Designing a nanobody against a molybdopterin synthase sulfur carrier subunit

An exposed phenylalanine, lying on a strand among other hydrophobic side chains, was the landmark of the site addressed here. The target was the sulfur carrier subunit of molybdopterin synthase from an unclassified gammaproteobacterium, and the binder was a 119-residue nanobody. All structures and outcomes below were predicted by a model; none came from experiment.

Target sequence: MAVTVKFFANLRESVGISSTTVEYVPDMKIADVWKAAAKGKERPLGMLTAVNMEYAKDDVVIRDNDEVAFFPMVSGG

Starting nanobody: QVKLQESGGGLVQPGGSLRLSCASSVPISSINIMGWYRQAPGKQRELVAGIFSDGDTRYADSVKGRFTISRDDAKNTVFLQMNSLTTEDTAVYYCNAMRLTRDELIFYWGQGTQVTVSS

Predicted starting complex, target first:
């Protein structure tokens, strides 16, 4: 039971990884995914989330084997 | 490749209005996020407004209530209606498209259109 987590642009540097997996738990929210994957870093204001490559709001239902991407609104390069 | 073409910039007096357009070479329904950024002389490029594939919008605090971003999927075009303009809105305005793949976040930029607010 796992969720794949990916970090894009400057989030890769600030979190220190580009990809990881976290344990899926029922009723898991985007905030829980961030907390489990981001190595204690605070979630930047205005950071965006996609689930299975579709834009997602914080209230989205996370399912087992979902792919969650975190990325900034502005270009990191 | 996504190509973006801005239009609608120009010279306007304080308190005036302009409408910017950004035409896309691909269906905008296929693009995760489109937006407008601006860069004033000597400043970093900043977000002005964004519109998401689900229709949600976001605005910089400095333009909230004055600017409106919208999209017309049939025309493959995103618009920025700018009202109550001040000299602080003077900048080059860039259209942006953000496309997320499994492995990359890809930004596409237009060439920019100049907006000048002056008496």
């Amino acid at each position: 039971m796992a969720v794949t987590v990916k970090f894009f642009a400057n989030l890769r540097e600030s979190v220190g990884i580009s990809s990881t997996t976290v344990e899926y738990v029922p009723d898991m929210k985007i905030a829980d995914v961030w907390k489990a994957a981001a190595k204690g870093k605070e979630r930047p204001l205005g950071m965006l989330t996609a689930v299975n490559m579709e834009y997602a709001k914080d209230d989205v239902v996370i399912r087992d084997n979902d792919e969650v991407a975190f990325f900034p609104m502005v270009s990191g390069g | 490749q996504v190509k973006l073409q801005e239009s609608g910039g120009g010279l306007v007096q304080p308190g005036g209005s302009l409408r910017l357009s950004c035409a896309s070479s691909v269906p905008i329904s296929s693009i995760n996020i489109m937006g407008w950024y601006r860069q004033a002389p000597g400043k970093q490029r900043e977000l002005v407004a964004g519109i998401f594939s689900d229709g949600d919008t976001r605005y910089a605090d400095s333009v909230k209530g004055r600017f409106t971003i919208s999209r017309d999927d049939a025309k493959n075009t995103v618009f920025l209606q700018m009202n109550s303009l001040t000299t602080e809105d003077t900048a080059v305005y860039y259209c942006n498209a953000m496309r997320l793949t499994r492995d990359e976040l890809i930004f596409y930029w237009g060439q920019g259109t100049q907006v000048t607010v002056s008496s």

Residues were numbered sequentially along each chain, not by an antibody scheme. The phenylalanine was target F71, and with F8 and M73 it formed a hydrophobic surface covered by binder I33 from CDR1 and M98, L100 and L105 from CDR3. To one side, CDR2 met target L48, Y55 and K57. Elsewhere, binder R102 and D103 formed salt bridges with target E67 and K6, respectively. Each variant was made from, and compared with, the best design so far, called the baseline.

The first variant combined F52W and D54L in CDR2, and it scored far below the baseline. Binder F52 had rested against target L48 and Y55, with D54 also touching Y55, but the model could not place the variant with confidence. A bulky indole may have crowded the site, or leucine may have been a poor substitute for an exposed carboxylate; the pair could not separate these explanations.

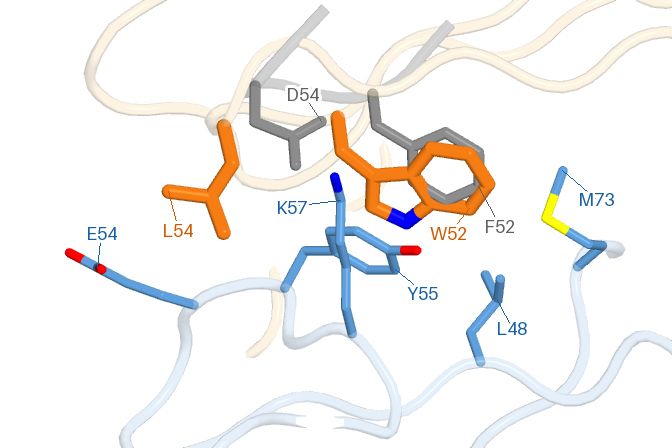
F52W and D54L beside target L48, Y55 and K57, with old side chains in gray, new ones in orange and target residues in blue. Dashes in these pictures mark polar contacts in a single prediction; the text goes by what most predictions agree on, which may be fewer bonds.

With F52I and F107T, the modelled interface was essentially unchanged in quality. Isoleucine kept the contact with target Y55 but not L48, and threonine in CDR3 gave up the phenylalanine's contacts with target V74 and S75. Binder I33, R58 and L100 found new packing, while N32 lost its hydrogen bond to the target M53 backbone and M98 left F71. Gains and losses may have cancelled, and the baseline was retained.

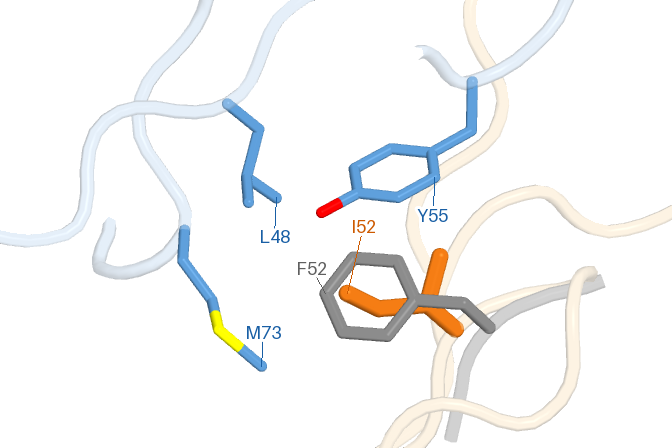
F52I near target L48, Y55 and M73.

L100A made the nanobody far less likely to bind, by the model. The CDR3 leucine had lain against target F8 and F71, and with alanine no reliable binding arrangement emerged. A lone methyl group presumably left the space beside these rings unfilled.

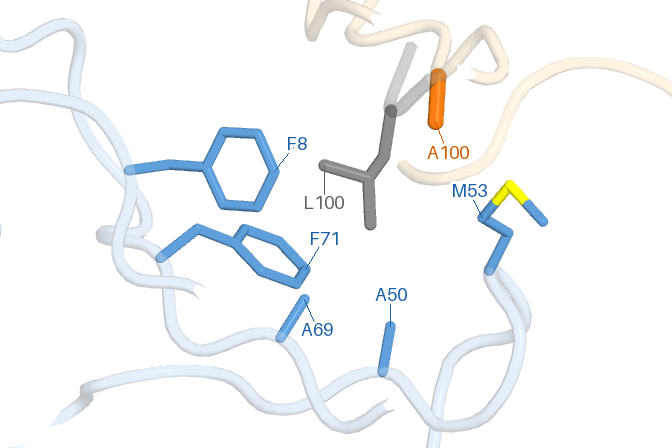
L100A, laid onto the earlier design's pose, with target F8, M53 and F71.

F52M scored above the baseline. Methionine preserved the contacts with target L48 and Y55 and also reached M73, perhaps because a flexible chain could follow this surface better than a rigid ring. Nearby, binder D56 settled against Y55, and R58 exchanged its hydrogen bond to Y55 for packing against M73. The mutation was carried forward.

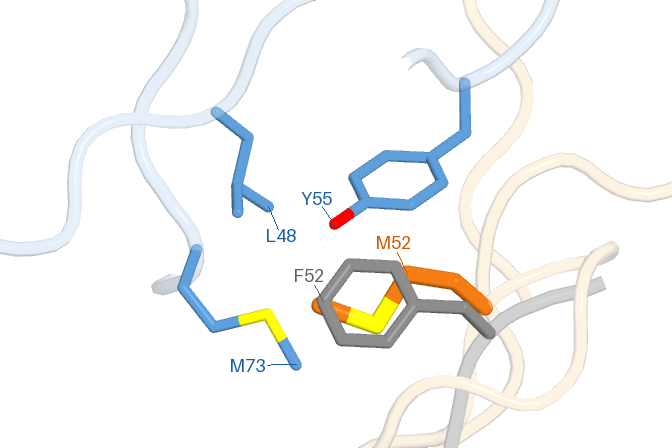
F52M among target L48, Y55 and M73.

When D56V and R102Y were introduced together, the modelled interface deteriorated sharply. Binder D56 had made a hydrogen bond to target Y55 and a salt bridge with K57. Binder R102 had paired with E67, leaned on M53 and bonded to K6 through its own backbone. Neither replacement could form a salt bridge, which may explain why the variant had no dependable pose, although the effect could not be assigned to either mutation.

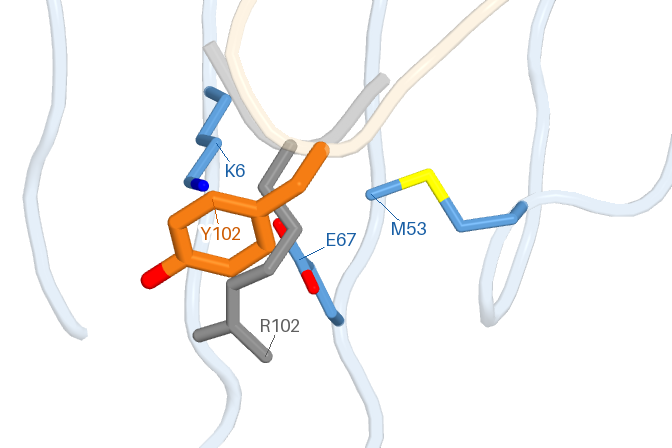
R102Y near target K6, M53 and E67.

M98L, in CDR3, scored about level with the baseline. Methionine had touched target F71, and leucine touched both F71 and M73. The exchange of similar hydrophobic side chains brought no clear benefit and was not kept.

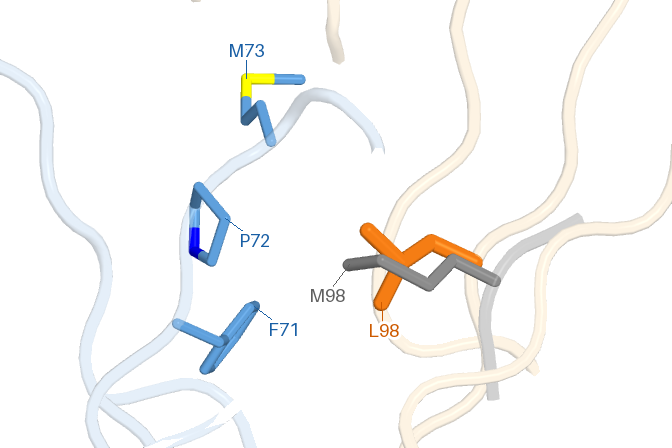
M98L beside target F71, P72 and M73.

The modelled interface improved with I33V in CDR1. Valine contacted target M73 just as isoleucine had, while binder R58 gained a hydrogen bond to the backbone of target G46. Removing a methylene group may have let the surfaces settle differently, although the local contacts did not show why. This variant became the baseline.

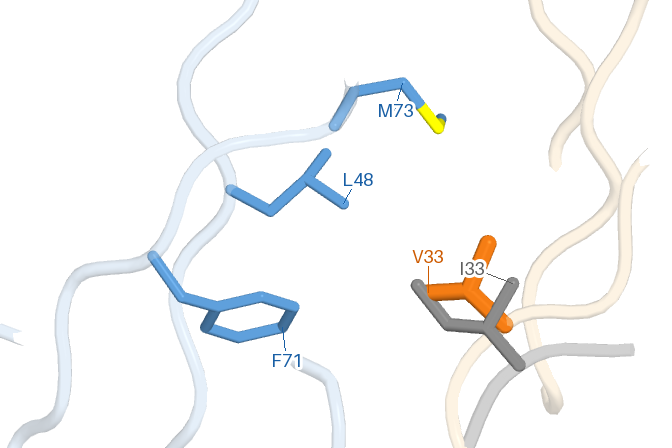
I33V near target L48, F71 and M73.

R58I left the nanobody less likely to bind, by the model. The CDR2 arginine had stretched along target M73 and bonded to the G46 backbone, whereas isoleucine only grazed M73. The shorter, nonpolar side chain apparently lacked the reach for this position, and arginine stayed.

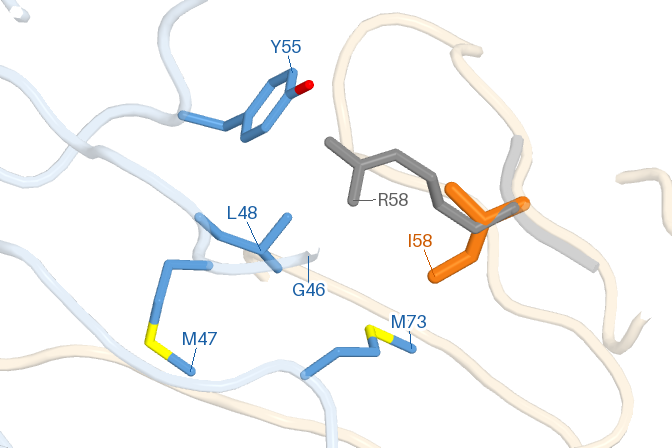
R58I near target G46, L48 and M73.

M98L was then tried on the baseline containing V33, and it scored about the same as that design. Both methionine and leucine lay against target F71 and M73, and binder F107 picked up a contact with V74. The two side chains seemed interchangeable here, and the baseline stood.

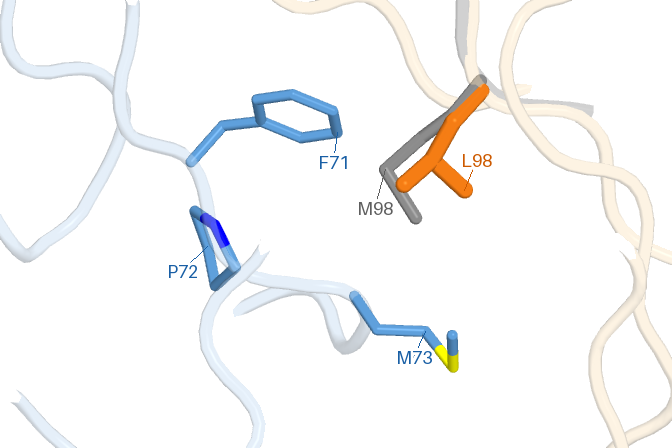
M98L with target F71, P72 and M73.

Pairing M98L with F107R made binding more likely, by the model. Binder F107 had simply rested against target S75; arginine kept that contact and added hydrogen bonds to the backbone of P72 and M73. Leucine stayed on F71 but did not reach M73, and binder R58 lost its bond to G46. Because M98L alone had made no difference on this baseline, the gain probably came from arginine, whose guanidinium group can donate hydrogen bonds to exposed loop carbonyls. Both mutations were carried forward.

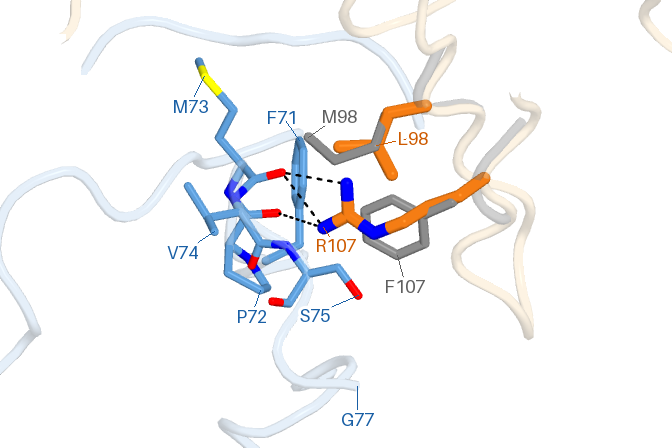
F107R and M98L along target F71, P72, M73 and S75.

L98P scored far below the new baseline. Leucine had contacted target F71, and the proline variant could not be positioned reliably. Proline restricts the backbone and lacks an amide hydrogen, so it may have distorted the base of CDR3 as well as removing the leucine's packing.

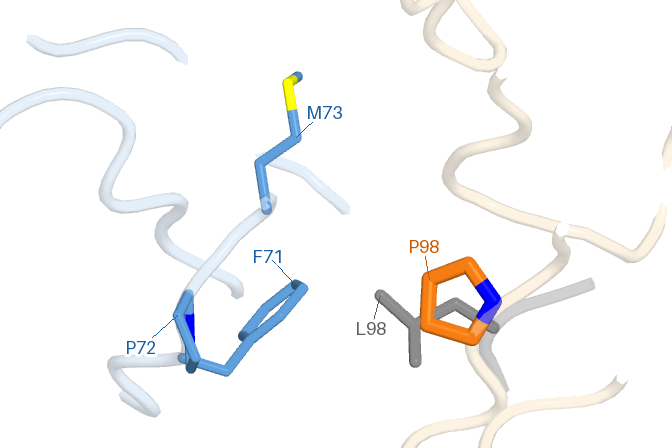
L98P beside target F71, P72 and M73.

With L100I, the modelled interface deteriorated. Isoleucine retained target F8 and F71 and also touched A50 and M53, but the backbone of binder D103 lost a hydrogen bond to target R12. Branching closer to the backbone may have shifted the loop. Touching more of the target did not amount to a better fit, and leucine remained.

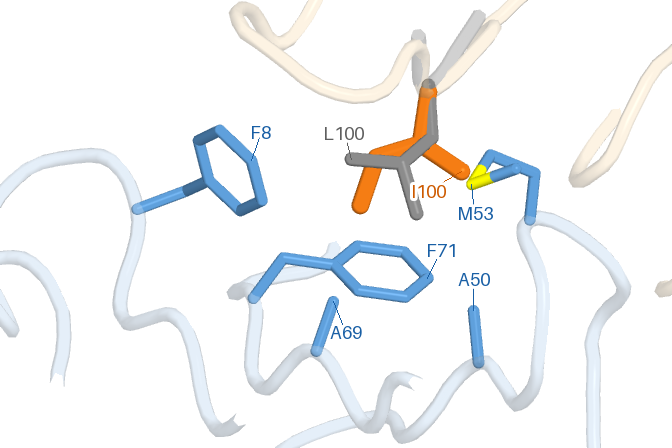
L100I among target F8, A50, M53 and F71.

By the model, D56Y was much less likely to bind. The CDR2 aspartate had lain against target Y55, hydrogen-bonded to it and formed a salt bridge with K57; tyrosine merely rested against K57. Binder R58 regained its bond to G46, while D103 lost its bond to R12. This single mutation suggested that a small, negatively charged side chain suited the position far better than a large neutral ring.

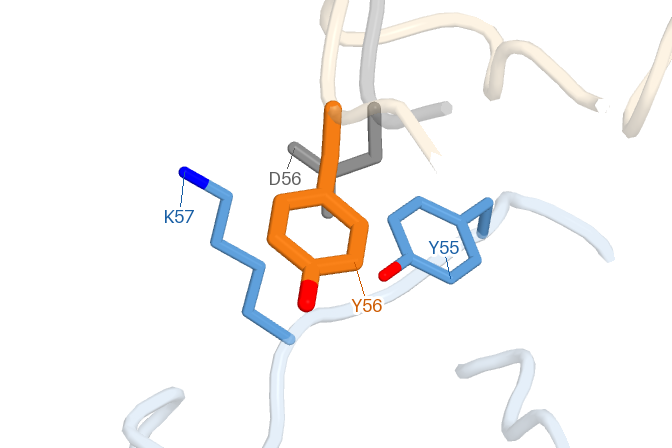
D56Y beside target Y55 and K57.

S53R, also in CDR2, caused a large deterioration of the modelled interface. Serine had only brushed target Y55, whereas arginine formed a salt bridge with E54. That apparent gain did not explain the result. The larger side chain may have disturbed the CDR2 turn, and an exposed salt bridge often contributes little.

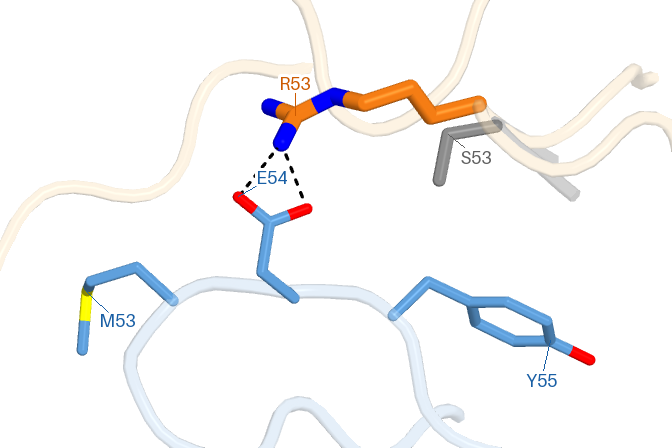
S53R near target M53, E54 and Y55.

L105I scored on a par with the baseline. Isoleucine maintained the leucine's contacts with target F8 and F71 and added one with P72. This CDR3 position thus seemed to tolerate the change in branching that position 100 had not, but the mutation was not adopted.

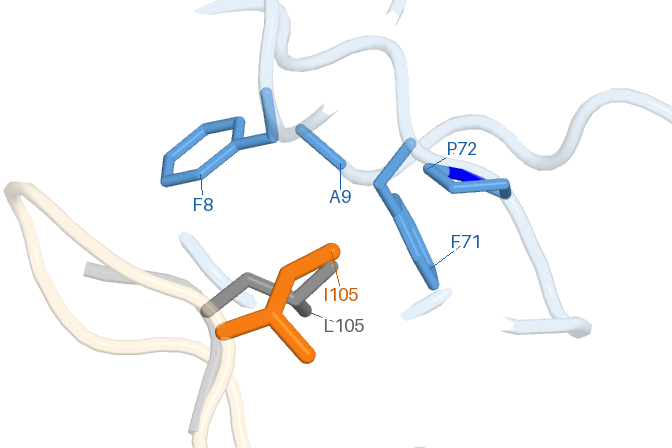
L105I beside target F8, F71 and P72.

The variant carrying L98I and L100M scored below the baseline. Binder residue 98 moved its contact from target F71 to M73, while V33 came to touch F71. Methionine at position 100 spread beyond F8 and F71 to A50, M53 and A69. As with L100I, wider contact brought no advantage, although either mutation could have caused the decline.

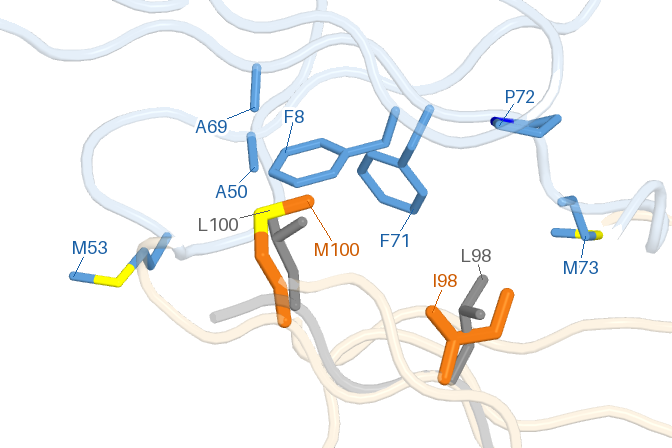
L100M and L98I with target F8, A50, M53, F71 and M73.

V33L together with R102K made the modelled interface deteriorate greatly. Leucine still touched target M73, and lysine preserved the arginine's packing against M53 and its backbone hydrogen bond to K6. Only the bond from binder D103 to target R12 disappeared, which hardly accounted for so large an effect. Extra bulk at position 33 would fit the earlier preference for valine, but neither mutation was tested alone.

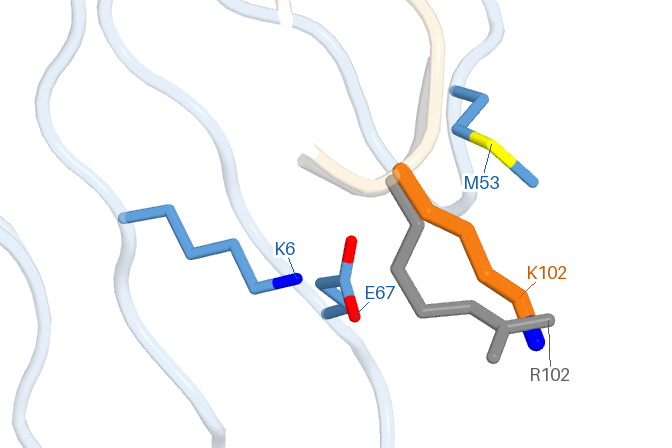
R102K near target K6, M53 and E67.

The best design therefore carried I33V, F52M, M98L and F107R. It scored far above the starting nanobody, although its predicted interface was only moderately confident.

Best design: QVKLQESGGGLVQPGGSLRLSCASSVPISSINVMGWYRQAPGKQRELVAGIMSDGDTRYADSVKGRFTISRDDAKNTVFLQMNSLTTEDTAVYYCNALRLTRDELIRYWGQGTQVTVSS

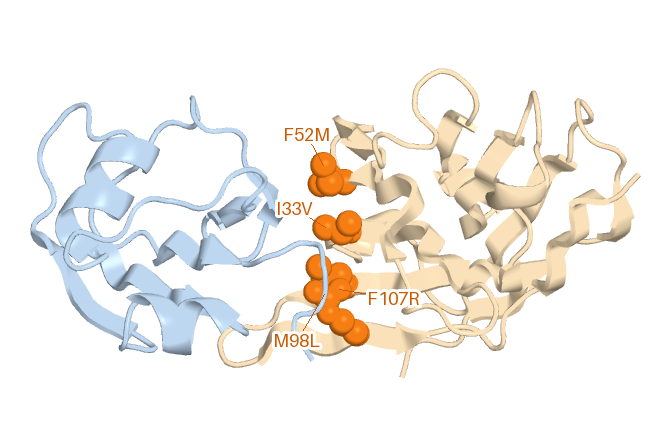
The final complex, with the target in pale blue, the binder in pale orange and the side chains that differ from the start as orange spheres.

Taken together, the predictions favored well-fitted aliphatic side chains over target F8, F71 and M73. Leucine was the best residue tried at binder position 100, while position 105 accepted leucine or isoleucine and position 98 methionine or leucine. Around target M73 and Y55, the model preferred a compact valine at 33, a flexible methionine at 52 and a long arginine at 58. At the polar margins, it favored aspartate at 56, facing target Y55 and K57, and arginine at 107, facing the backbone of P72 and M73. Binder N32, Y37 and D103 also supplied polar contacts, but were never varied.

The changes to avoid, on these predictions, were shrinking or reshaping L100, placing proline at 98, shortening R58 to isoleucine, and putting tyrosine at 56 or arginine at 53. Replacements of R102 appeared only in poorly scoring pairs, so they remained suspect. The model favored side chains that fitted the hydrophobic center while preserving the polar contacts around it, and extra contacts alone were no guide to improvement.